User: The target is thimet oligopeptidase 1 from Osteoglossocephalai: MCALRVVCRTRCRFSRHYLRMTIPRVSVPARASSQAGNPLRWDLSPDDIRTKTGILISRIKKVYDDVGSVNIENVSAENTLKALADAKLDYASSRHILDFPQYVCPNKEVRLASTEADKKLSEFDVDLSMREDMFRRLTVLQTKLEDNLSPEEKRFLDRLVRLGQRKGLHLSKDKQEAPT

The starting nanobody, numbered sequentially like the target, is: EVQLQASGGGFVQPGGSLRLSCAASGYTSSDYNVGWFRQAPGKEREFVSAIMVGFVTATYYADSVKGRFTISRDNSKNTVYLQMNSLRAEDTATYYCAPLDRERKPFLLEDDDYWGQGTQVTVSS

Backbone model:
């Protein structure tokens, strides 16, 4: 069985610097004053890893679908940029219990399931990065944002737009949402 | 292909500190993942800490070292550090750093040829 506790570290000193956020370091629990004999709650079987991977993908896809369906006229930093930043942080922090055991778990079957999960999550990463509906909303926000974003938010937005341009998304038909 | 070399081991008293270094050689981007592992005499090699690149940089620690060890990266030097504080006798081991390579992940712990020389840490009164 793999008994691994994962701690992620935050480096963000700016409250709105989403691109540079490190996953917050979960402090060591105050177990020292009460040593519990409880099993570790993240001690995942191969089937647990497979199931939780599907659940995570569905959850993150739902957020992207929701952002991608925002009416172009209603695009805002809150319903687009912040929603996306929160989803990216959730995704990054949630995937590590699924894709990290492959490196460290003594149980070979858990390692194999974790490698399978990592492959599925990596394929999902590509799917997310190619979403034209997301890119379109980001570019609309970029053109509307003259004074509504912090410097940190603007850097994050500009980077996301630039990444989409590198994938050719700016060459897509920009009339996907016909004005009606 | 990245090559990693661990260094900085030595003798230290209980409660003391050491900083291990994991230097990259060969030409690589700063986007490689690094794990620290250790092996005490007569024991299996075990995970200590890792630093993983991605949307955010993520760090991982085994429960036995959490709160005492800190992993960090200096991209300008292509070096990952393991700061080890409040050292205990049970931390005595040979420490290895290794790239966390997706192609060999299920067998990494079992692949004796994967590991280099390592660096010895000895904590004794």
């Amino acid at each position: 069985m793999c008994a691994l506790r994962v701690v992620c570290r935050t480096r963000c000193r700016f409250s709105r610097h989403y691109l540079r956020m490190t996953i917050p370091r979960v402090s060591v629990p105050a177990r020292a004053s009460s040593q519990a004999g409880n099993p570790l709650r993240w001690d995942l079987s191969p089937d647990d890893i497979r199931t939780k991977t599907g659940i995570l993908i569905s959850r993150i896809k739902k957020v992207y679908d929701d952002v991608g369906s925002v009416n172009i006229e209603n695009v805002s930093a809150e319903n687009t940029l912040k929603a996306l930043a929160d989803a990216k942080l959730d995704y990054a922090s949630s995937r590590h219990i699924l894709d990290f055991p492959q490196y460290v778990c003594p149980n070979k079957e858990v390692r194999l399931a974790s490698t399978e999960a990592d492959k599925k999550l990596s394929e999902f990463d590509v799917d997310l990065s190619m979403r034209e509906d997301m890119f379109r909303r980001l570019t609309v926000l970029q053109t509307k944002l003259e004074d509504n974003l912090s410097p940190e938010e603007k850097r994050f937005l500009d980077r996301l737009v630039r990444l989409g341009q590198r994938k050719g998304l700016h060459l897509s038909k920009d009339k996907q949402e016909a004005p009606t | 292909e990245v090559q990693l070399q661990a260094s900085g081991g030595g003798f230290v008293q209980p409660g003391g500190s050491l900083r291990l270094s994991c230097a990259a050689s060969g030409y690589t981007s700063s986007d490689y993942n690094v794990g620290w592992f250790r092996q005490a005499p007569g024991k299996e090699r075990e995970f200590v800490s890792a630093i993983m690149v991605g949307f955010v940089t993520a760090t991982y620690y085994a429960d036995s070292v959490k709160g005492r060890f800190t992993i960090s990266r200096d991209n300008s030097k292509n070096t990952v550090y393991l700061q080890m504080n409040s050292l205990r006798a049970e931390d005595t081991a040979t420490y290895y750093c290794a790239p966390l390579d997706r192609e060999r992940k299920p067998f990494l712990l079992e692949d004796d040829d994967y590991w280099g020389q390592g660096t010895q840490v000895t904590v004794s009164s």

All structures here are computer-generated, and the effects on binding are predicted from them, not measured.

The first design changes the binder's T to V at position 57, where T57 has no steady target contact. What happens?

Reply: It scores about level with the starting design, which remains the current lead. The binder shifts, but V57 also finds no lasting partner.

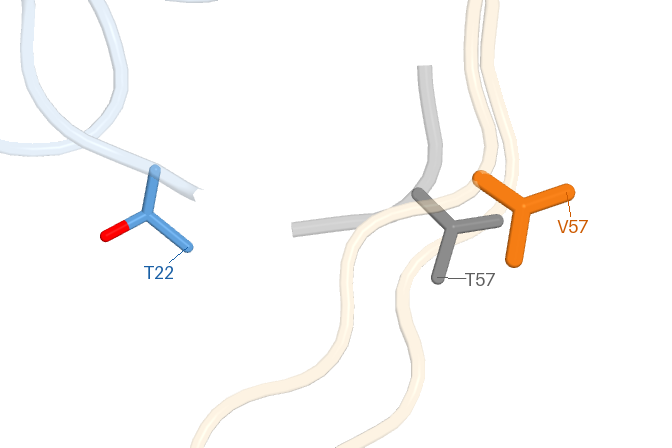
T to V at position 57 is shown near target T22, with the old side chain gray, the new one orange and target residues blue. Each close-up shows one of several predicted models, with close polar atoms joined by dashes; only those that persist from model to model count as bonds in the text.

User: What about F to N at position 55 with L to W at position 100? F55 rests against target K88 and F156, and L100 against target Y103.

Reply: This design scores far below the current lead, and the model cannot place it reliably. Lost hydrophobic packing or crowding by tryptophan could be responsible.

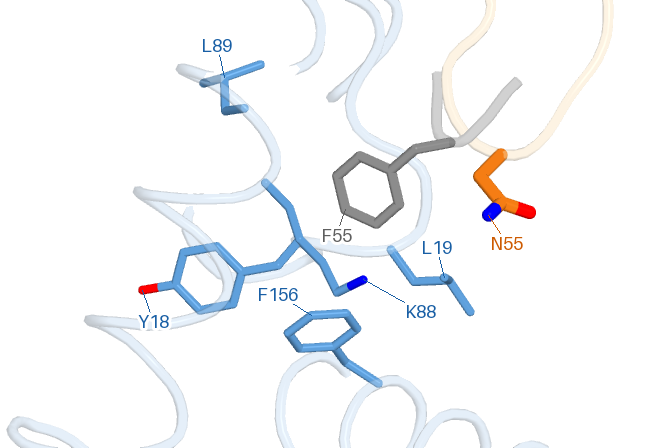
F to N at position 55 is overlaid on the earlier pose beside target K88, L89 and F156.

User: And T to D at position 59? T59 has no regular partner on the target.

Reply: The modelled interface improves, making this the current lead. In a shifted pose, D59 pairs backbones with target R9 and forms salt bridges with R9 and R11. Binder F47 gains target V6, and binder V56 gains target T10 and R11. The negative charge probably helps align the binder's CDR2 loop with this arginine-rich strand.

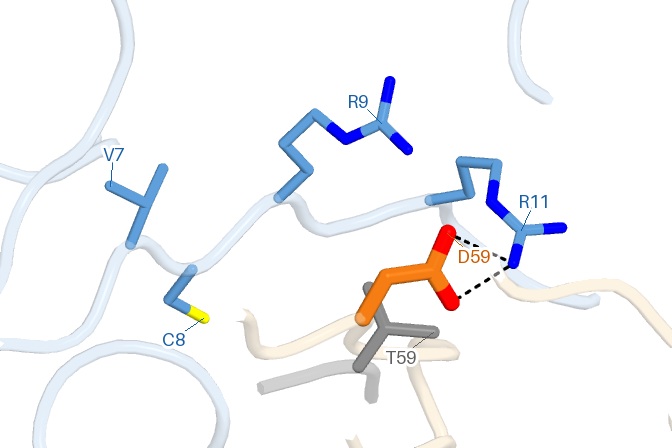
T to D at position 59 is shown with target V7, C8, R9 and R11.

User: Next come F to E at position 55, K to G at 105 and P to R at 106. F55 touches target C12, F14, K88 and F156 and pairs backbones with R13. K105 contacts target Q102, Y103 and D118, while P106 meets target R111, L112 and T115.

Reply: The calculation strongly disfavors this design and finds no dependable pose. Removing an aromatic ring, the salt bridge to target D118 and proline's rigidity could each contribute.

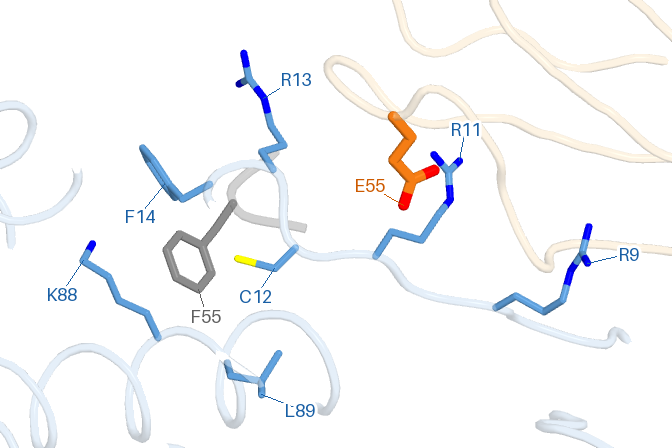
F to E at position 55 is overlaid on the earlier pose near target R13, F14 and K88.

User: How about I to V at position 51, F to Y at 55 and D to E at 59? I51 has no steady contact, F55 sits among target C12, F14, K88 and F156, and D59 bridges target R9 and R11.

Reply: Predicted binding is essentially unchanged, so the current lead stays. V51 remains uninvolved, and Y55 lies against target K88 and A92. The backbone bonds to target R13 and R9 survive, although E59 lacks the salt bridges. These conservative substitutions seem to preserve enough of the fit.

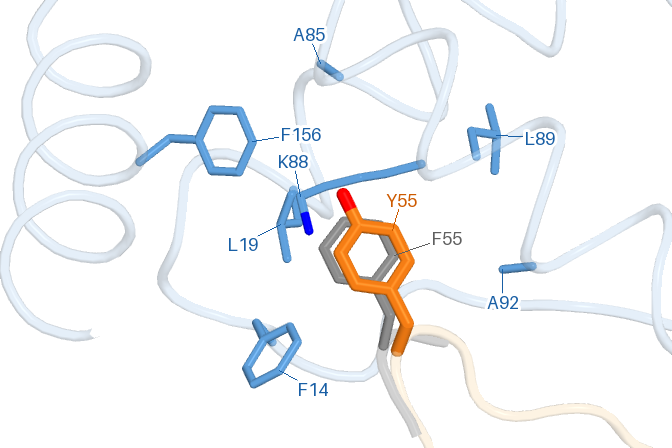
F to Y at position 55 is shown with target F14, K88, A92 and F156.

User: What does F to Q at position 55 do alone, starting from those same F55 contacts?

Reply: It gives a poorer predicted binder. Q55 only grazes target F14 and K88, suggesting that a flexible polar amide cannot replace the ring's hydrophobic surface.

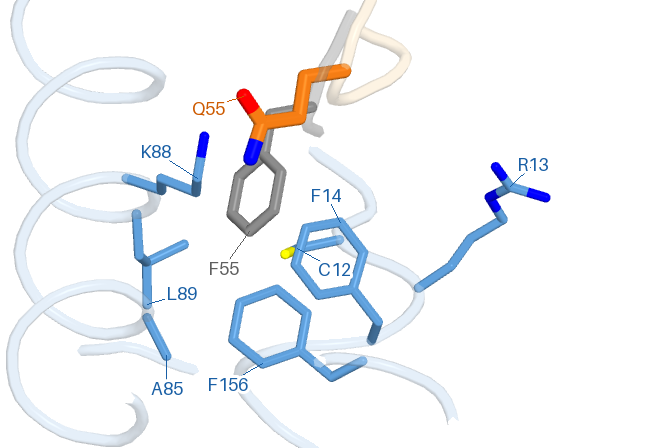
F to Q at position 55 is shown with target C12, F14, K88 and F156.

User: And F to G at position 55, in that same niche?

Reply: It scores below the current lead. G55 holds no contact, and the binder moves. Its F107 gains target V104 and C105, but packing on target V6, T10 and R11 is lost. A large side chain at 55 probably helps anchor the loop.

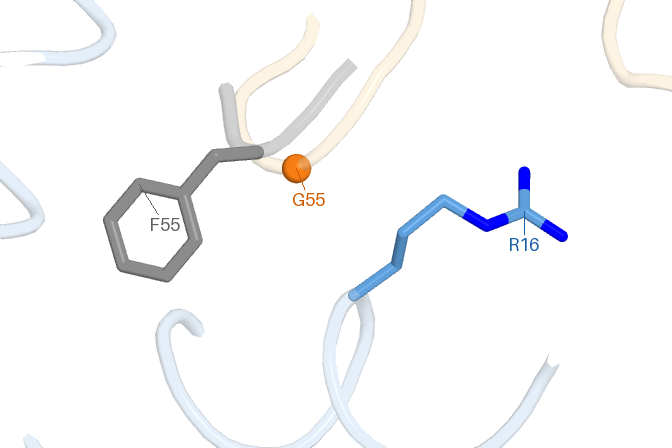
F to G at position 55 is shown near target R16, with the old binder overlaid on the new pose.

User: Consider M to S at position 52, L to P at 100 and R to K at 102. M52 touches target F100 and Y103, L100 also touches that tyrosine, and R102 hydrogen-bonds to target S122.

Reply: By the model, this design is much less likely to bind, and its placement is uncertain. Serine and proline may strip hydrophobic cover from the target's aromatic rings, though no substitution is isolated.

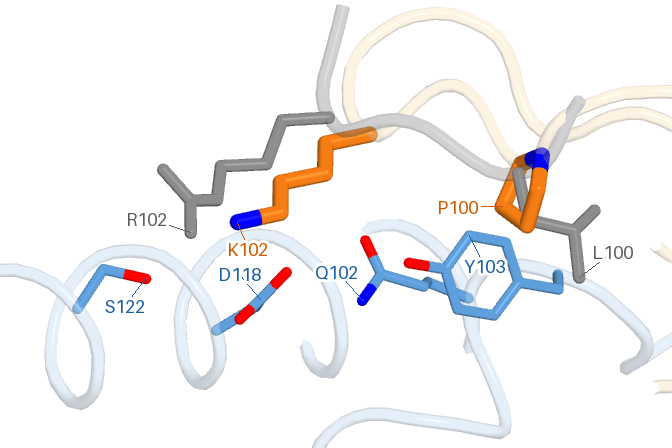
R to K at position 102 and L to P at 100 are overlaid on the earlier pose near target Y103, D118 and S122.

User: What of N to P at position 33 with D to T at 59? N33 has no steady contact, while D59 engages target R9 and R11.

Reply: The pair scores far below the current lead, with no trustworthy pose. Threonine gives up the charge that seems to suit those arginines, and proline may distort CDR1.

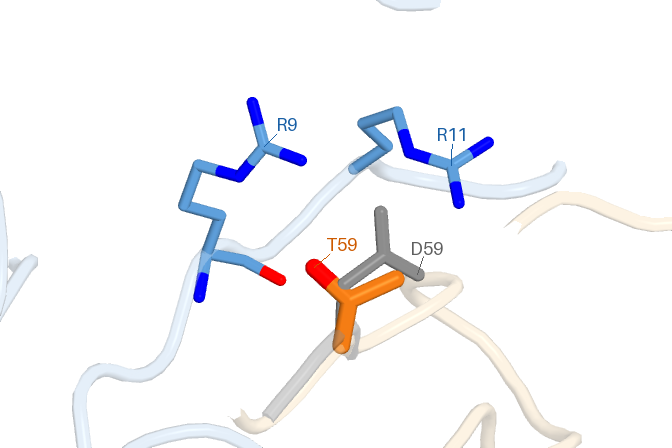
D to T at position 59 is overlaid on the earlier pose beside target R9 and R11.

User: And T to G at position 57? T57 now pairs backbones with target R11.

Reply: The modelled interface deteriorates sharply. G57 merely brushes target T10 and R11, and binder V56 loses its contact with R11. Glycine can make backbone bonds, but its flexibility probably undermines the extended shape that this pairing needs.

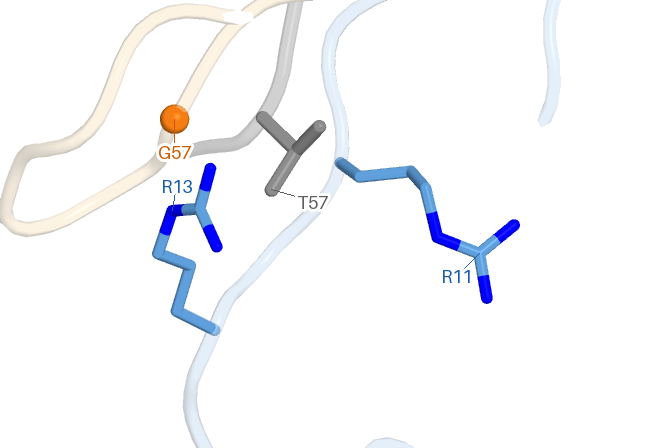
T to G at position 57 is shown with target R11 and R13.

User: Next are G to S at position 54, F to L at 55 and L to H at 109. G54 skims target R13, F55 occupies its niche by target K88 and F156, and L109 touches target V104 and R111.

Reply: This is a better predicted binder and becomes the current lead. S54 gains a backbone hydrogen bond with target R13, while L55 keeps its backbone pairing and meets target F14, K88 and A92. H109 has no steady partner, and binder P106 lets go of target R111, L112 and T115. Binder V53, K105 and F107 gain target R13, T115 and Y103, respectively. A closer fit around R13 may help, but the substitutions share the credit.

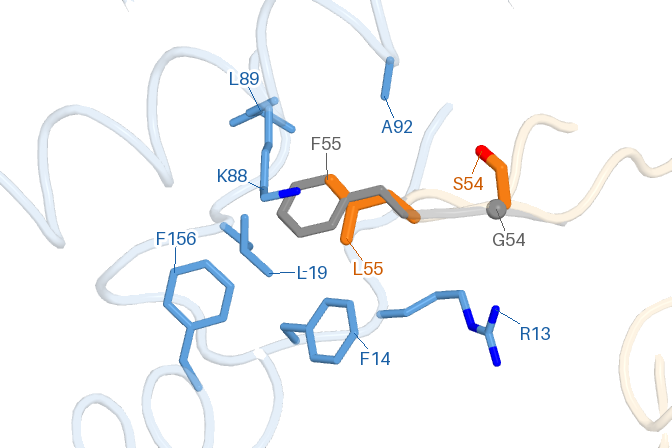
F to L at position 55 and G to S at 54 are shown with target R13, F14, K88 and A92.

User: How do T to I at position 57, D to T at 59 and L to P at 100 fare? T57 contacts target R11, D59 target R9 and R11, and L100 target Y103.

Reply: They are heavily disfavored by the calculation, which settles on no clear pose. Losing the salt bridge and constraining CDR3 with proline are both plausible causes.

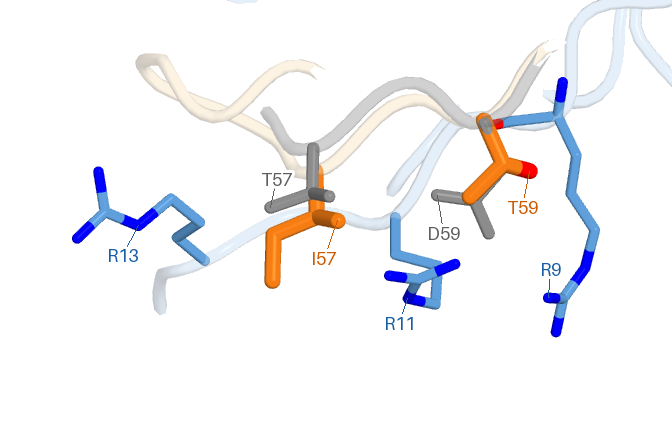
D to T at position 59 and T to I at 57 are overlaid on the earlier pose near target R9, R11 and R13.

User: What about T to Q at position 57 and L to F at 100, where the old residues touch target R11 and Y103, respectively?

Reply: The design is less likely to bind, by the model. The new phenylalanine meets target F100 and Y103, but Q57 has no lasting contact. The binder shifts toward target H96, giving up contacts with V6 and R13. Losses along the strand seem to outweigh the added aromatic packing.

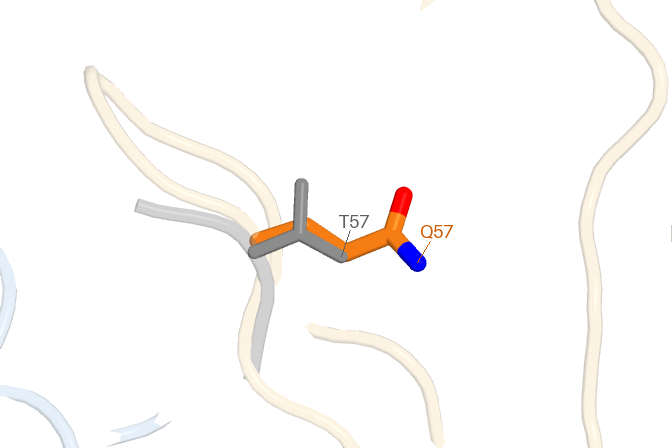
T to Q at position 57 is shown with the old binder overlaid on the new pose and no target residue close enough to draw.

User: And D to T at position 59 with K to Y at 105? D59 holds target R9 and R11, while K105 hydrogen-bonds to target Q102 and T115 and leans on Y103.

Reply: This is a much poorer predicted binder. It docks differently, and neither new residue keeps a contact. Removing polar anchors from two loops probably unsettles the arrangement.

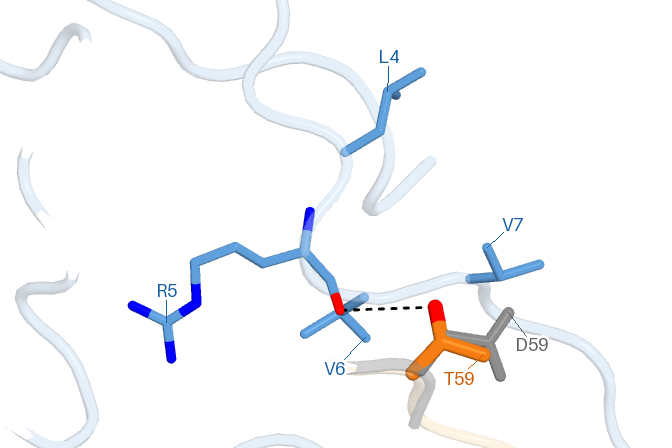
D to T at position 59 is shown near target L4, R5, V6 and V7, with the old binder overlaid on the new pose.

User: Consider V to I at position 56, L to I at 100 and F to L at 107. V56 touches target T10, R11, C12 and A92, L100 target Y103, and F107 target Y103, V104 and R111.

Reply: The design scores far below the current lead. Of those target partners, I56 keeps only A92, I100 keeps Y103, and L107 keeps Y103 and V104. The pose shifts, and binder D59 loses its salt bridge. All the substitutions remain hydrophobic, so shape apparently matters too.

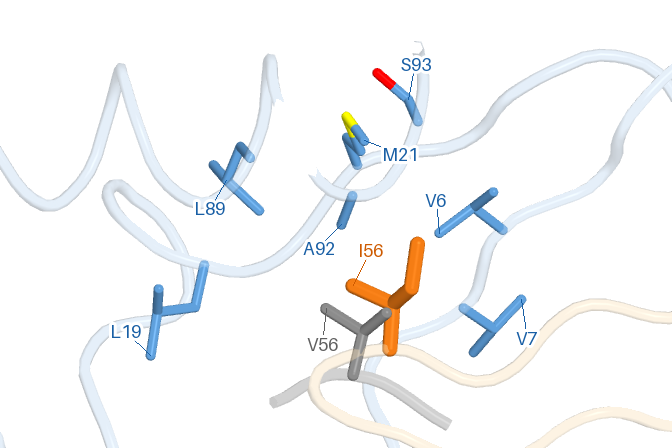
V to I at position 56 is shown with target L89, A92 and S93.

User: What follows from D to L at position 59, L to Y at 100 and R to K at 102? D59 engages target R9 and R11, L100 target Y103, and R102 target S122.

Reply: The modelled interface deteriorates greatly. In a shifted pose, Y100 meets target F100 and Y103 and K102 forms a salt bridge with target D118, but L59 finds no partner. The CDR3 gains apparently cannot offset a looser hold on the strand.

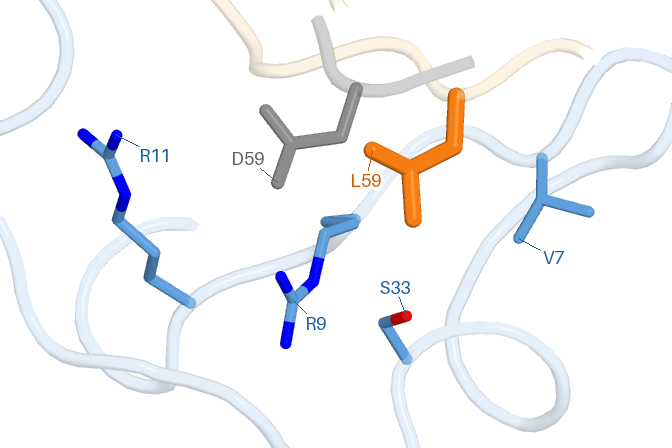
D to L at position 59 is shown with target V7, R9 and R11.

User: How about L to F at position 55 with A to I at 58? L55 contacts target R13, F14, K88 and A92, and A58 lightly touches target C8, R9, T10 and H96.

Reply: The calculation favors this design, which becomes the current lead. F55 fits against target C12, K88, L89 and F156 and retains the backbone bond to R13. I58 rests on target T10 and H96, while binder V56 loses target R11. The larger side chains may fill space between the target's strand and helices, though their contributions cannot be separated.

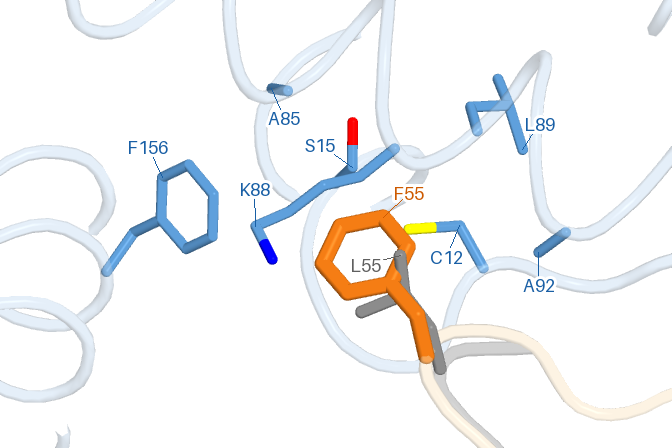
L to F at position 55 is shown with target C12, K88, L89 and F156.

User: And V to T at position 56, L to Y at 100 and P to L at 106? V56 touches target T10, C12 and A92, L100 meets target Y103, and P106 skims target Q102 and Y103.

Reply: By the model, binding is far less likely. Y100 meets target F100 and Y103, and L106 pairs backbones with that Y103. However, T56 loses its grip, the pose shifts, and binder D31, V53 and S54 release target R13. Again, CDR3 gains seem unable to repay losses around CDR2.

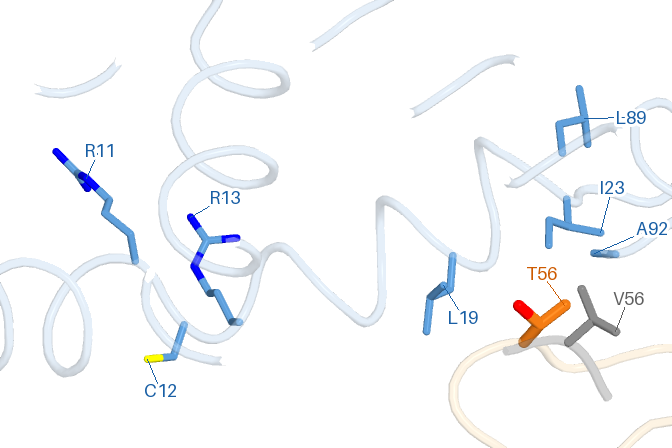
V to T at position 56 is shown with target R11, C12, R13 and A92.

User: Which design comes out best overall?

Reply: It carries G to S at position 54, A to I at 58, T to D at 59 and L to H at 109, with F55 restored. It scores far above the start, and its interface is predicted with confidence.

Its sequence is: EVQLQASGGGFVQPGGSLRLSCAASGYTSSDYNVGWFRQAPGKEREFVSAIMVSFVTIDYYADSVKGRFTISRDNSKNTVYLQMNSLRAEDTATYYCAPLDRERKPFLHEDDDYWGQGTQVTVSS

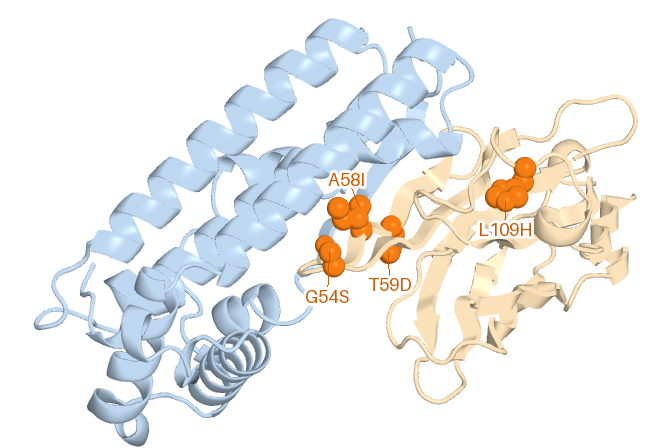
The whole complex shows the target in pale blue and the binder in pale orange, with side chains that differ from the start as orange spheres.

User: What does this target want from a binder?

Reply: The predictions favor backbone pairing along the target's R5 to R13 stretch, through binder F55, T57, D59, Y61 and D63. An acidic side chain at 59 suits the nearby arginines, and aspartate there is the only gain isolated to one substitution. They also favor a large, mostly hydrophobic residue at 55, with V56 and I58 packing alongside.

Binder F47, M52, Y60, L100 and F107 supply hydrophobic cover for target F100, Y103 and V104. Binder R102 and K105 add long, basic side chains that reach target D118, S122, Q102 and T115.

The predictions argue against glycine at 55 or 57, glutamine at 55 and removing the charge at 59. Every design replacing V56 or L100 also scores lower, though always with other substitutions present. Above all, they disfavor trading the hold on the target's strand for extra contacts elsewhere.